# Binding a mixed polar and nonpolar sheet on aspartate 1-decarboxylase

A β-sheet face that mixes nonpolar side chains with lysine and arginine sets a binder two tasks at once. It has to cover the greasy surface, and it has to accommodate the neighboring charges, which are costly to remove from water without a partner. Bacterial aspartate 1-decarboxylase presents such a face, and the binder here is a helical miniprotein of 82 residues.

Target sequence: MIVRLLKSKLHRARVTGGDVNYEGSLTISSDLMEAVGILPYEKVLVGNMANGERFETYAIPGARGKGEIVLNGGAALLGKKGDLVTIMTFADLPAKEAASHEPRKATLQEGNRLPRG

Starting binder sequence: GEVYYYLKNKEYSEEVDEAAEMLVWNKDEYEDEIKKYQEEYPGLEFYDILILIALSMSEEEKEEVKELYKKEMLKKYGVYLR

The two are predicted to dock like this:
């Protein structure tokens, strides 16, 4: 039996911009993606803490170290600069491997910085 | 008052913040409670309303939110949370 489990989570990521004219996606600075294991073009589930909107899109890498979180295309209609979001990805694993699976998570600091510790 | 102090100064626990986040994902199950708080505190942001709800919860109620969150993630997104 295969189960879907949390793989990656960026909690309290602050939206830094929106671009309705770009193809629908979520731009995430590449260092943030790497820190929690989000791959380019991977499907992400996004929860907007400012308005309760929940949507799925795919991640595209943004400039490293810039703290970018950009809502592109249709996603730009579901949030705005300054909103806090939670970004999640999932892995499909055999159920017998679920007990040893460890998600990679980070709660972002001011400026979308990774925790120092 | 005291409510605005906690919200403005972020003096709520990580456990409360986690419960509030879970309410984002469970908002349909808590629609009446959310509406009640929004009417009582009409100037507060959506997430601040969720923090207030989480602050009012007993430990048992927070565990219930967690279980409903697990059910919601499984039902809507096929995600199993332990």
């Amino acid at each position: 039996m295969i189960v879907r489990l949390l793989k990656s989570k960026l909690h309290r990521a602050r939206v830094t911009g929106g671009d309705v004219n770009y193809e629908g996606s979520l731009t995430i600075s590449s260092d943030l993606m790497e820190a929690v294991g989000i791959l380019p073009y991977e499907k992400v589930l996004v929860g907007n803490m400012a308005n309760g909107e929940r949507f799925e899109t795919y991640a595209i890498p943004g400039a490293r170290g810039k703290g970018e979180i950009v809502l592109n295309g249709g996603a730009a209609l579901l949030g705005k600069k300054g909103d806090l979001v939670t970004i999640m990805t999932f892995a499909d694993l055999p159920a017998k491997e679920a007990a040893s699976h460890e998600p990679r998570k980070a709660t972002l600091q001011e400026g979308n910085r990774l925790p120092r510790g | 008052g005291e409510v605005y102090y906690y919200l403005k100064n972020k003096e709520y626990s990580e456990e409360v913040d986690e419960a509030a986040e879970m309410l984002v994902w469970n908002k349909d199950e808590y629609e009446d409670e959310i509406k009640k708080y929004q009417e009582e505190y009409p100037g507060l942001e959506f997430y601040d309303i969720l923090i207030l709800i989480a602050l009012s919860m007993s430990e048992e109620e927070k565990e219930e939110v967690k279980e409903l969150y697990k059910k919601e993630m499984l039902k809507k997104y096929g995600v199993y949370l332990r």

Nothing here is measured in a laboratory: the structures are predicted, and each effect is judged by a computed assessment of the interface.

In the starting model, the binder's helix 2 lies against the sheet, with its Glu21 paired with target Lys9 and its Trp25 resting on a patch that includes target Leu45 and Met88. Helix 3 meets the target loop from Met49 to Asn51. Helix 4 sits by target Leu45, Arg54 and Phe90, and the binder's tail follows the target strand that carries Arg4. Each variant is made from the best design so far, called the parent, and is compared with it.

## The binder's tail and the face of helix 2

Y80W leaves predicted affinity about the same. In the binder's tail, Tyr80 makes a backbone-to-backbone hydrogen bond with target Arg4 and rests against Leu5. Tryptophan keeps both and also reaches target Val3, but the added contact brings no clear benefit, and the change is not kept.

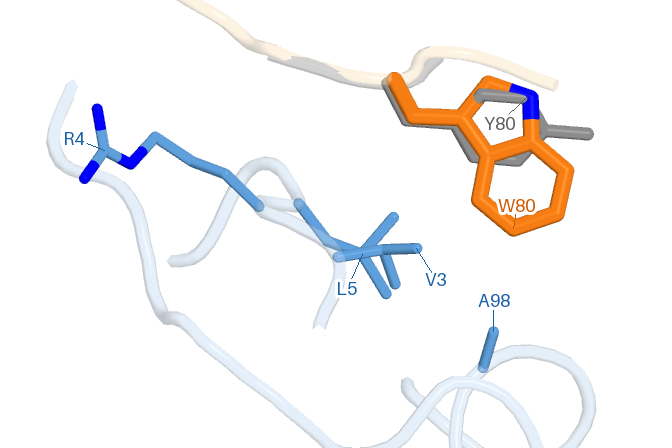
Y80W, with the old side chain in gray, the new one in orange, and target Val3, Arg4, Leu5 and Ala98 in blue. Only one of the repeated predictions is pictured each time, with dashes for its possible hydrogen bonds; the text counts only contacts that most of the models share.

With K27E, predicted affinity is essentially unchanged. Lys27 on helix 2 lies against target Gly52, close to the like charge of target Arg54. Glutamate removes that potential repulsion, yet it only grazes these residues and forms no salt bridge. The parent keeps Lys27.

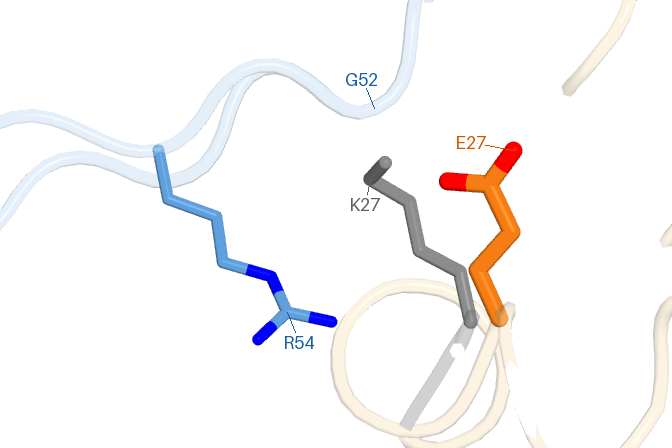
K27E beside target Gly52 and Arg54.

The L81F variant is predicted to bind better. Leu81 in the tail hardly reaches target Leu6, whereas phenylalanine settles against it. The larger ring probably covers nonpolar surface that leucine leaves exposed. Some packing disappears elsewhere, including that of binder Met73 against target Phe90, but this variant becomes the parent.

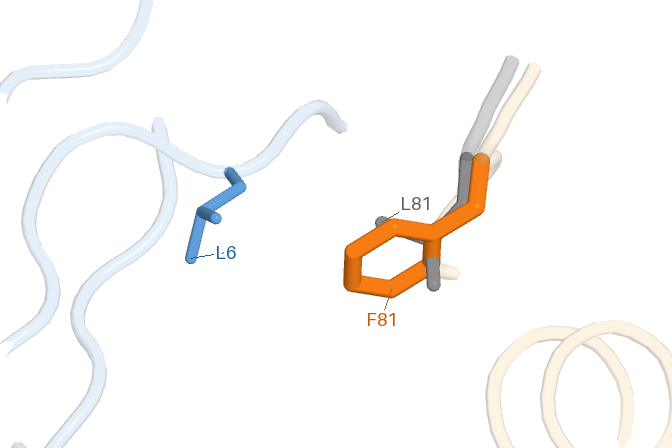
L81F next to target Leu6.

Predicted affinity rises with D17E. Asp17 on helix 2 has a hydrogen bond to target His11 and a salt bridge with Arg12, while the longer glutamate holds no steady contact. Farther along the helix, binder Val24 gains contact with target Gly52, and binder Trp25 with target Val46. The helix may settle a little differently, but the local contacts do not explain the gain. D17E is carried forward.

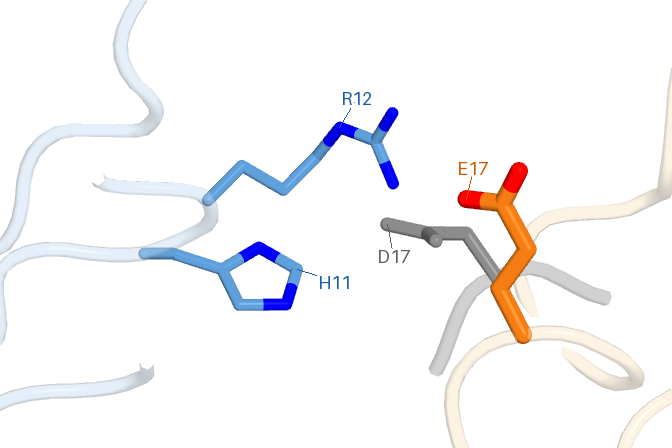
D17E near target His11 and Arg12.

W25F/Y47H is predicted to bind about as well as the parent. Phenylalanine retains the contacts of binder Trp25 with target Leu45, Gly47, Arg54 and Met88, giving up Val46. On helix 3, histidine stays against target Met49, as Tyr47 does, and adds a backbone hydrogen bond to it. Smaller rings seem tolerated as a pair, although their separate effects could cancel. Neither is kept.

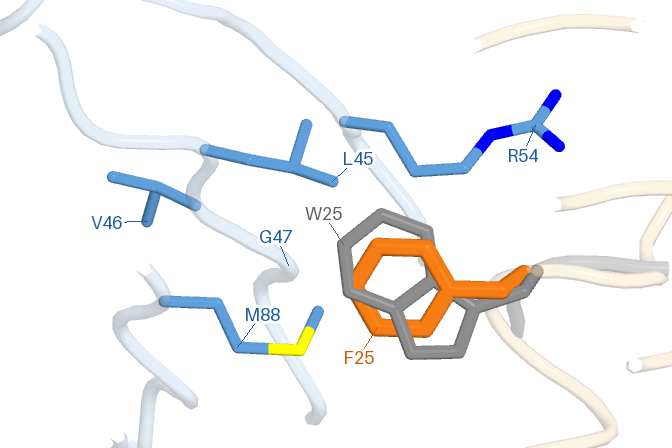
W25F among target Leu45, Val46, Gly47, Arg54 and Met88.

For K27S/M73R, predicted affinity falls steeply. In the parent, Lys27 touches target Gly52 and Arg54, and Met73 on helix 4 sits at the fringe of target Leu45, Met88 and Phe90. The variant cannot be placed reliably on the target, so its contacts are unknown. A charged arginine beside that nonpolar patch is a plausible cause, but its effect cannot be separated from the serine's. Both changes are dropped.

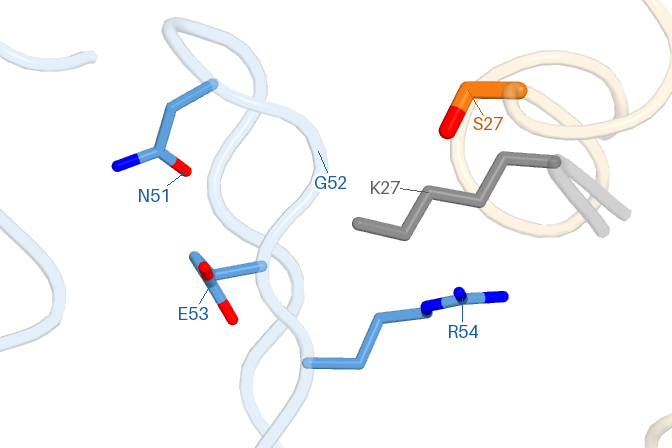
K27S with target Asn51, Gly52, Glu53 and Arg54.

## The polar patch around target Lys9

E21K is expected to reduce affinity greatly. The parent's Glu21 forms a salt bridge with target Lys9, hydrogen bonds to His11 and Thr86, and lies against Met49 and Thr86. With lysine, the prediction gives no dependable binding arrangement. The likely reason is that a positive group now faces target Lys9, turning attraction into repulsion. The parent stands.

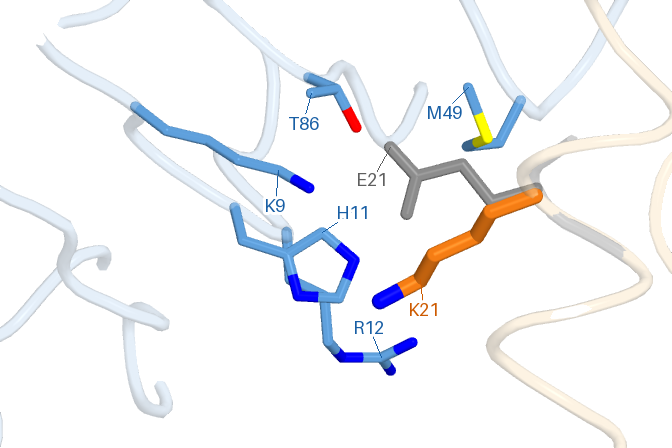
E21K, with the variant overlaid on the parent's pose, near target Lys9, His11, Arg12, Met49 and Thr86.

Predicted affinity is lower with E21T. Threonine touches target His11 but makes neither the salt bridge nor the hydrogen bonds of glutamate, and binder Val24 loses contact with target Gly52. A short, neutral side chain avoids repulsion, but it apparently cannot replace the charge partner of target Lys9. The change is discarded.

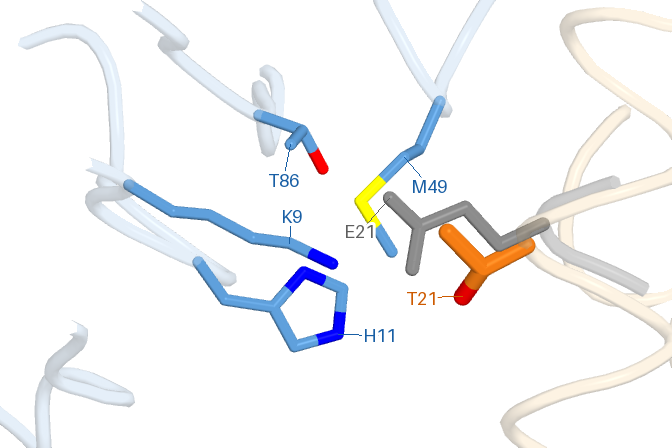
E21T facing target Lys9, His11, Met49 and Thr86.

The E21D variant is predicted to bind worse. Aspartate still touches target Met49, but the links to Lys9, His11 and Thr86 are gone. It has the same charge as glutamate and is one methylene shorter, so the variants at this position together suggest a need for both negative charge and reach. Glu21 stays in the parent.

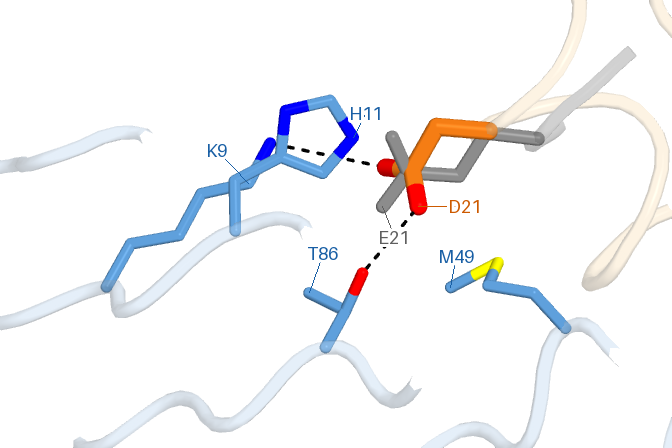
E21D facing target Lys9, His11, Met49 and Thr86.

## Around the target's Met49 loop

With F46G, predicted affinity falls. Phe46 on helix 3 covers target Ala50, Asn51 and Gly52, while glycine only brushes Met49 and Ala50. Binder Tyr47 picks up contacts with target Arg12 and Leu84, evidently without making up the loss. Small target residues leave their backbone accessible, and a flat ring is probably a good cover for it. Phe46 is retained.

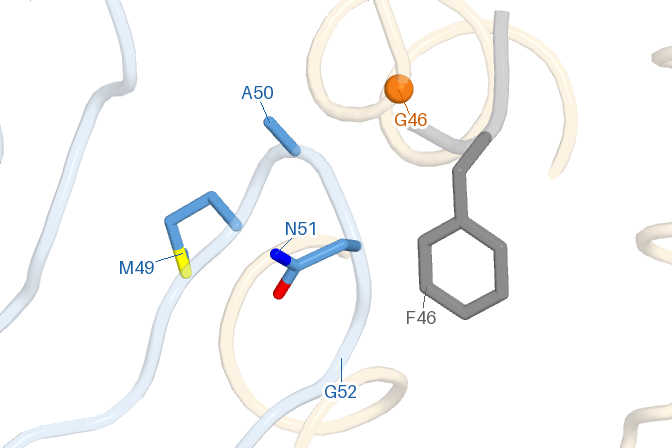
F46G at target Met49, Ala50, Asn51 and Gly52.

V24M is expected to enhance affinity. Val24 on helix 2 touches target Met49 and Gly52, and methionine keeps both while extending to Gly47. A glycine in a strand leaves a hollow in the sheet's surface, which a long, flexible side chain may fill. Binder Tyr47 also gains contacts with target Arg12 and Leu84, and binder Glu72 forms a salt bridge with target Arg54, so the benefit may be partly indirect. This variant is the new parent.

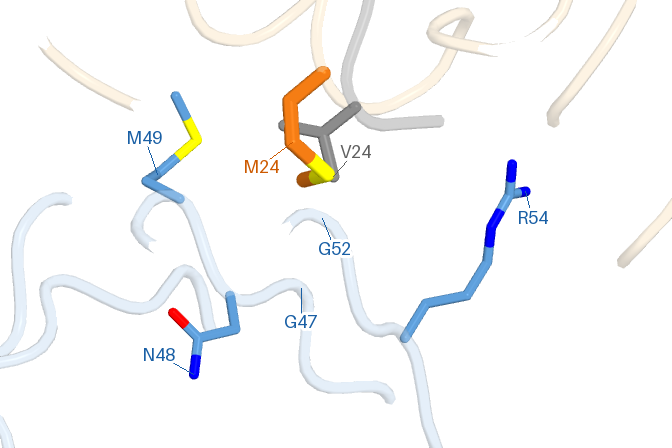
V24M among target Gly47, Asn48, Met49, Gly52 and Arg54.

## The rim of the site and helix 4

Predicted affinity is higher for E17D/Y80I. In the current parent, Glu17 has come to form a salt bridge with target Arg12, and the return to aspartate exchanges this for a hydrogen bond to target His11. In the tail, isoleucine keeps Tyr80's backbone bond with target Arg4 and its contact with Leu5, and adds Val3. Elsewhere, binder Tyr77 gains a hydrogen bond to target Arg54, while binder Glu21 loses those to target His11 and Thr86.

Isoleucine is β-branched and favors an extended backbone, which might suit pairing with a strand. Reaching target Val3 is unlikely to be the whole explanation, since tryptophan does so without a gain. Neither change is tested alone in this parent, so neither gets the credit, and both are carried forward.

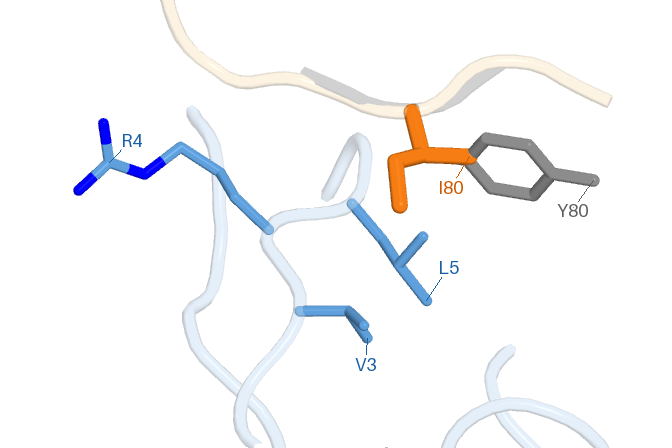
Y80I along target Val3, Arg4 and Leu5.

Y69F makes little difference to predicted affinity. Tyr69 on helix 4 only skims target Met88, and phenylalanine has no lasting contact. Although some contacts shift elsewhere, the hydroxyl appears to matter little to the interface. The parent keeps its tyrosine.

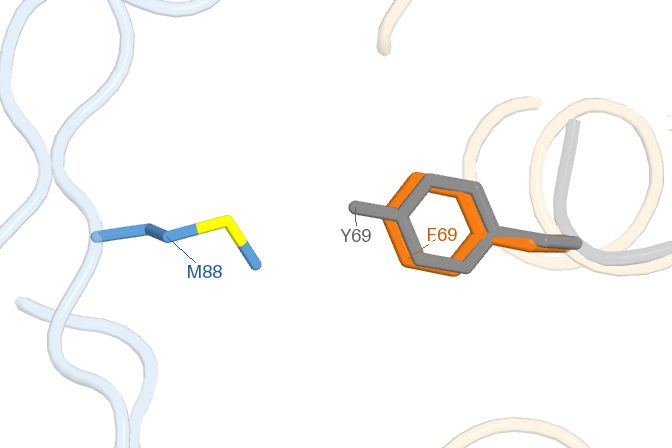
Y69F near target Met88.

Predicted affinity holds steady with E11D. This position lies in a binder loop, and neither acid makes a consistent contact with the target. The shortening that is costly at binder position 21 seems harmless where there is no partner to reach. The change is not adopted.

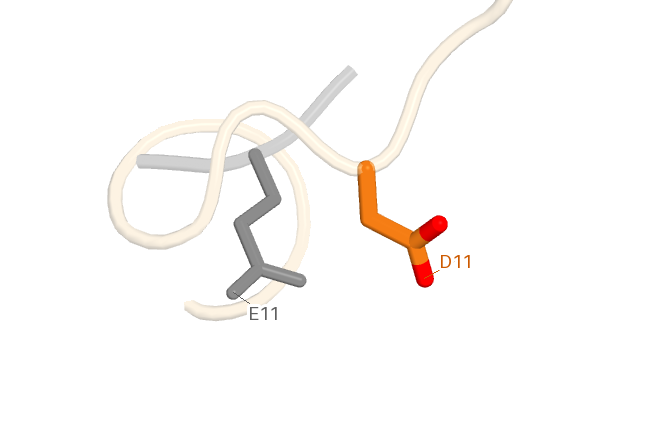
E11D, with no target residue close enough to be drawn.

The G78A variant is predicted to bind worse. Glycine and alanine alike make only glancing contact with target Arg4, so direct contacts do not account for the result. Binder Gly78 sits where helix 4 gives way to the tail, and glycine allows backbone angles that are unfavorable for alanine. A disturbed turn would fit the loss of the hydrogen bond from neighboring Tyr77 to target Arg54. Glycine stays.

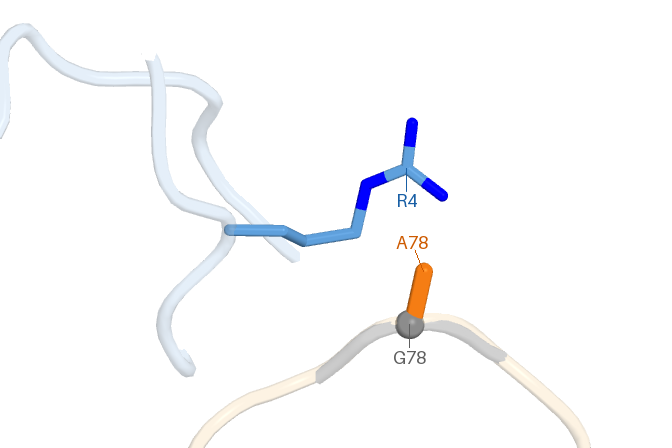
G78A beside target Arg4.

F46I is expected to reduce affinity. Where the binder's Phe46 spans target Ala50, Asn51 and Gly52, isoleucine reaches only Ala50, and adjacent binder Tyr47 loses its backbone bond with target Met49. Together with F46G, this suggests that the loop calls for the breadth of a ring as well as nonpolar character. The parent is unchanged.

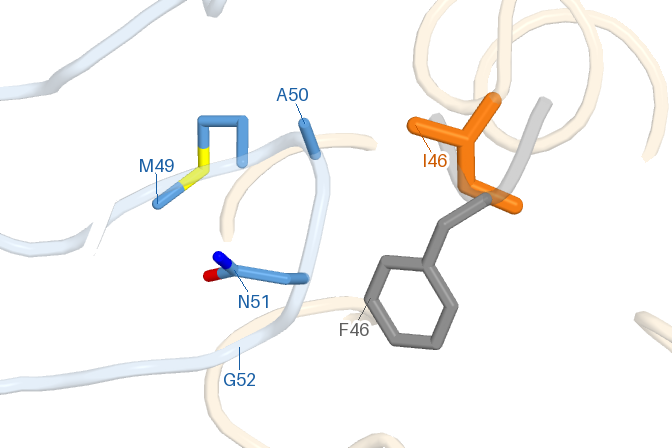
F46I at target Met49, Ala50, Asn51 and Gly52.

Predicted affinity is far lower with M73W. Binder Met73 scarcely touches target Leu45 and Met88, whereas tryptophan presses against both and against Phe90. Its neighbors on helix 4 fare worse: Glu72 loses its salt bridge with target Arg54, Lys76 comes close to that same positive charge, and Tyr77 loses contact with target Glu56. The bulky ring may displace the helix, so that extra local packing costs more than it returns. The change is rejected.

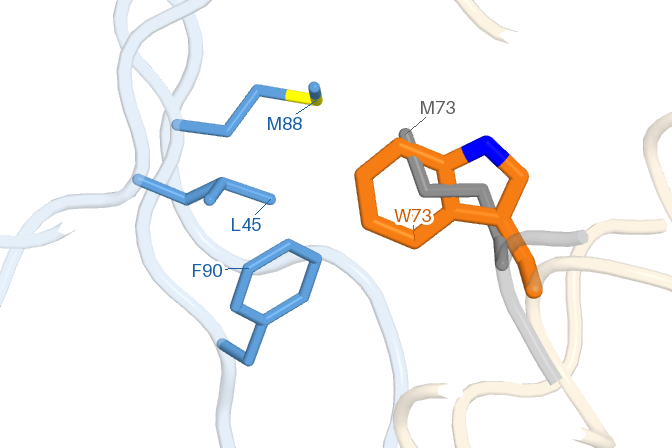
M73W against target Leu45, Met88 and Phe90.

## The whole interface

The best design is the parent that results from E17D/Y80I, and it is predicted to bind far better than the starting binder. Because position 17 returns to aspartate, its net changes are V24M/Y80I/L81F.

Final binder sequence: GEVYYYLKNKEYSEEVDEAAEMLMWNKDEYEDEIKKYQEEYPGLEFYDILILIALSMSEEEKEEVKELYKKEMLKKYGVIFR

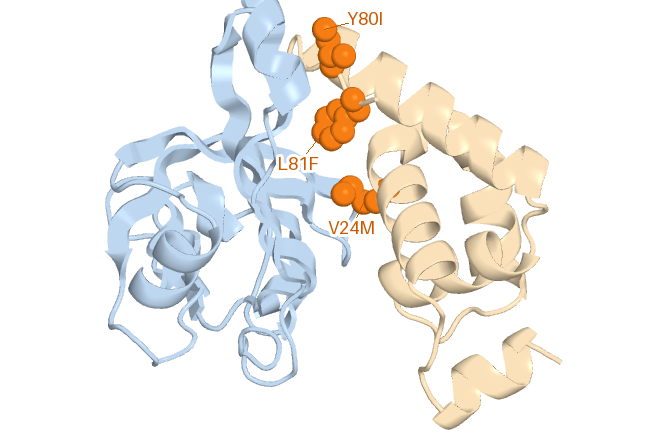
The final complex, with the target in pale blue, the binder in pale orange, and the side chains that differ from the start as orange spheres.

The predictions favor a binder that covers the sheet with nonpolar side chains and meets the nearby charges with polar groups of suitable length. On helix 2, this means glutamate at position 21 to reach target Lys9, methionine at 24 to lie over target Gly47, Met49 and Gly52, and an aromatic ring at 25 against target Leu45 and Met88. On helix 3, phenylalanine at 46 covers the target loop, supported by Tyr47. On helix 4, Glu72 and Tyr77 engage target Arg54 in the final model, although neither is varied.

In the tail, the predictions favor glycine at 78, a nonpolar residue at 80 whose backbone pairs with target Arg4, and phenylalanine at 81 against target Leu6. The single changes tried at binder positions 11, 27 and 69 matter little, and position 17 shows no settled preference between the two acids. The predictions argue against a shorter or positive side chain at 21, loss of the ring at 46, alanine at 78, and tryptophan at 73, where arginine is also suspect.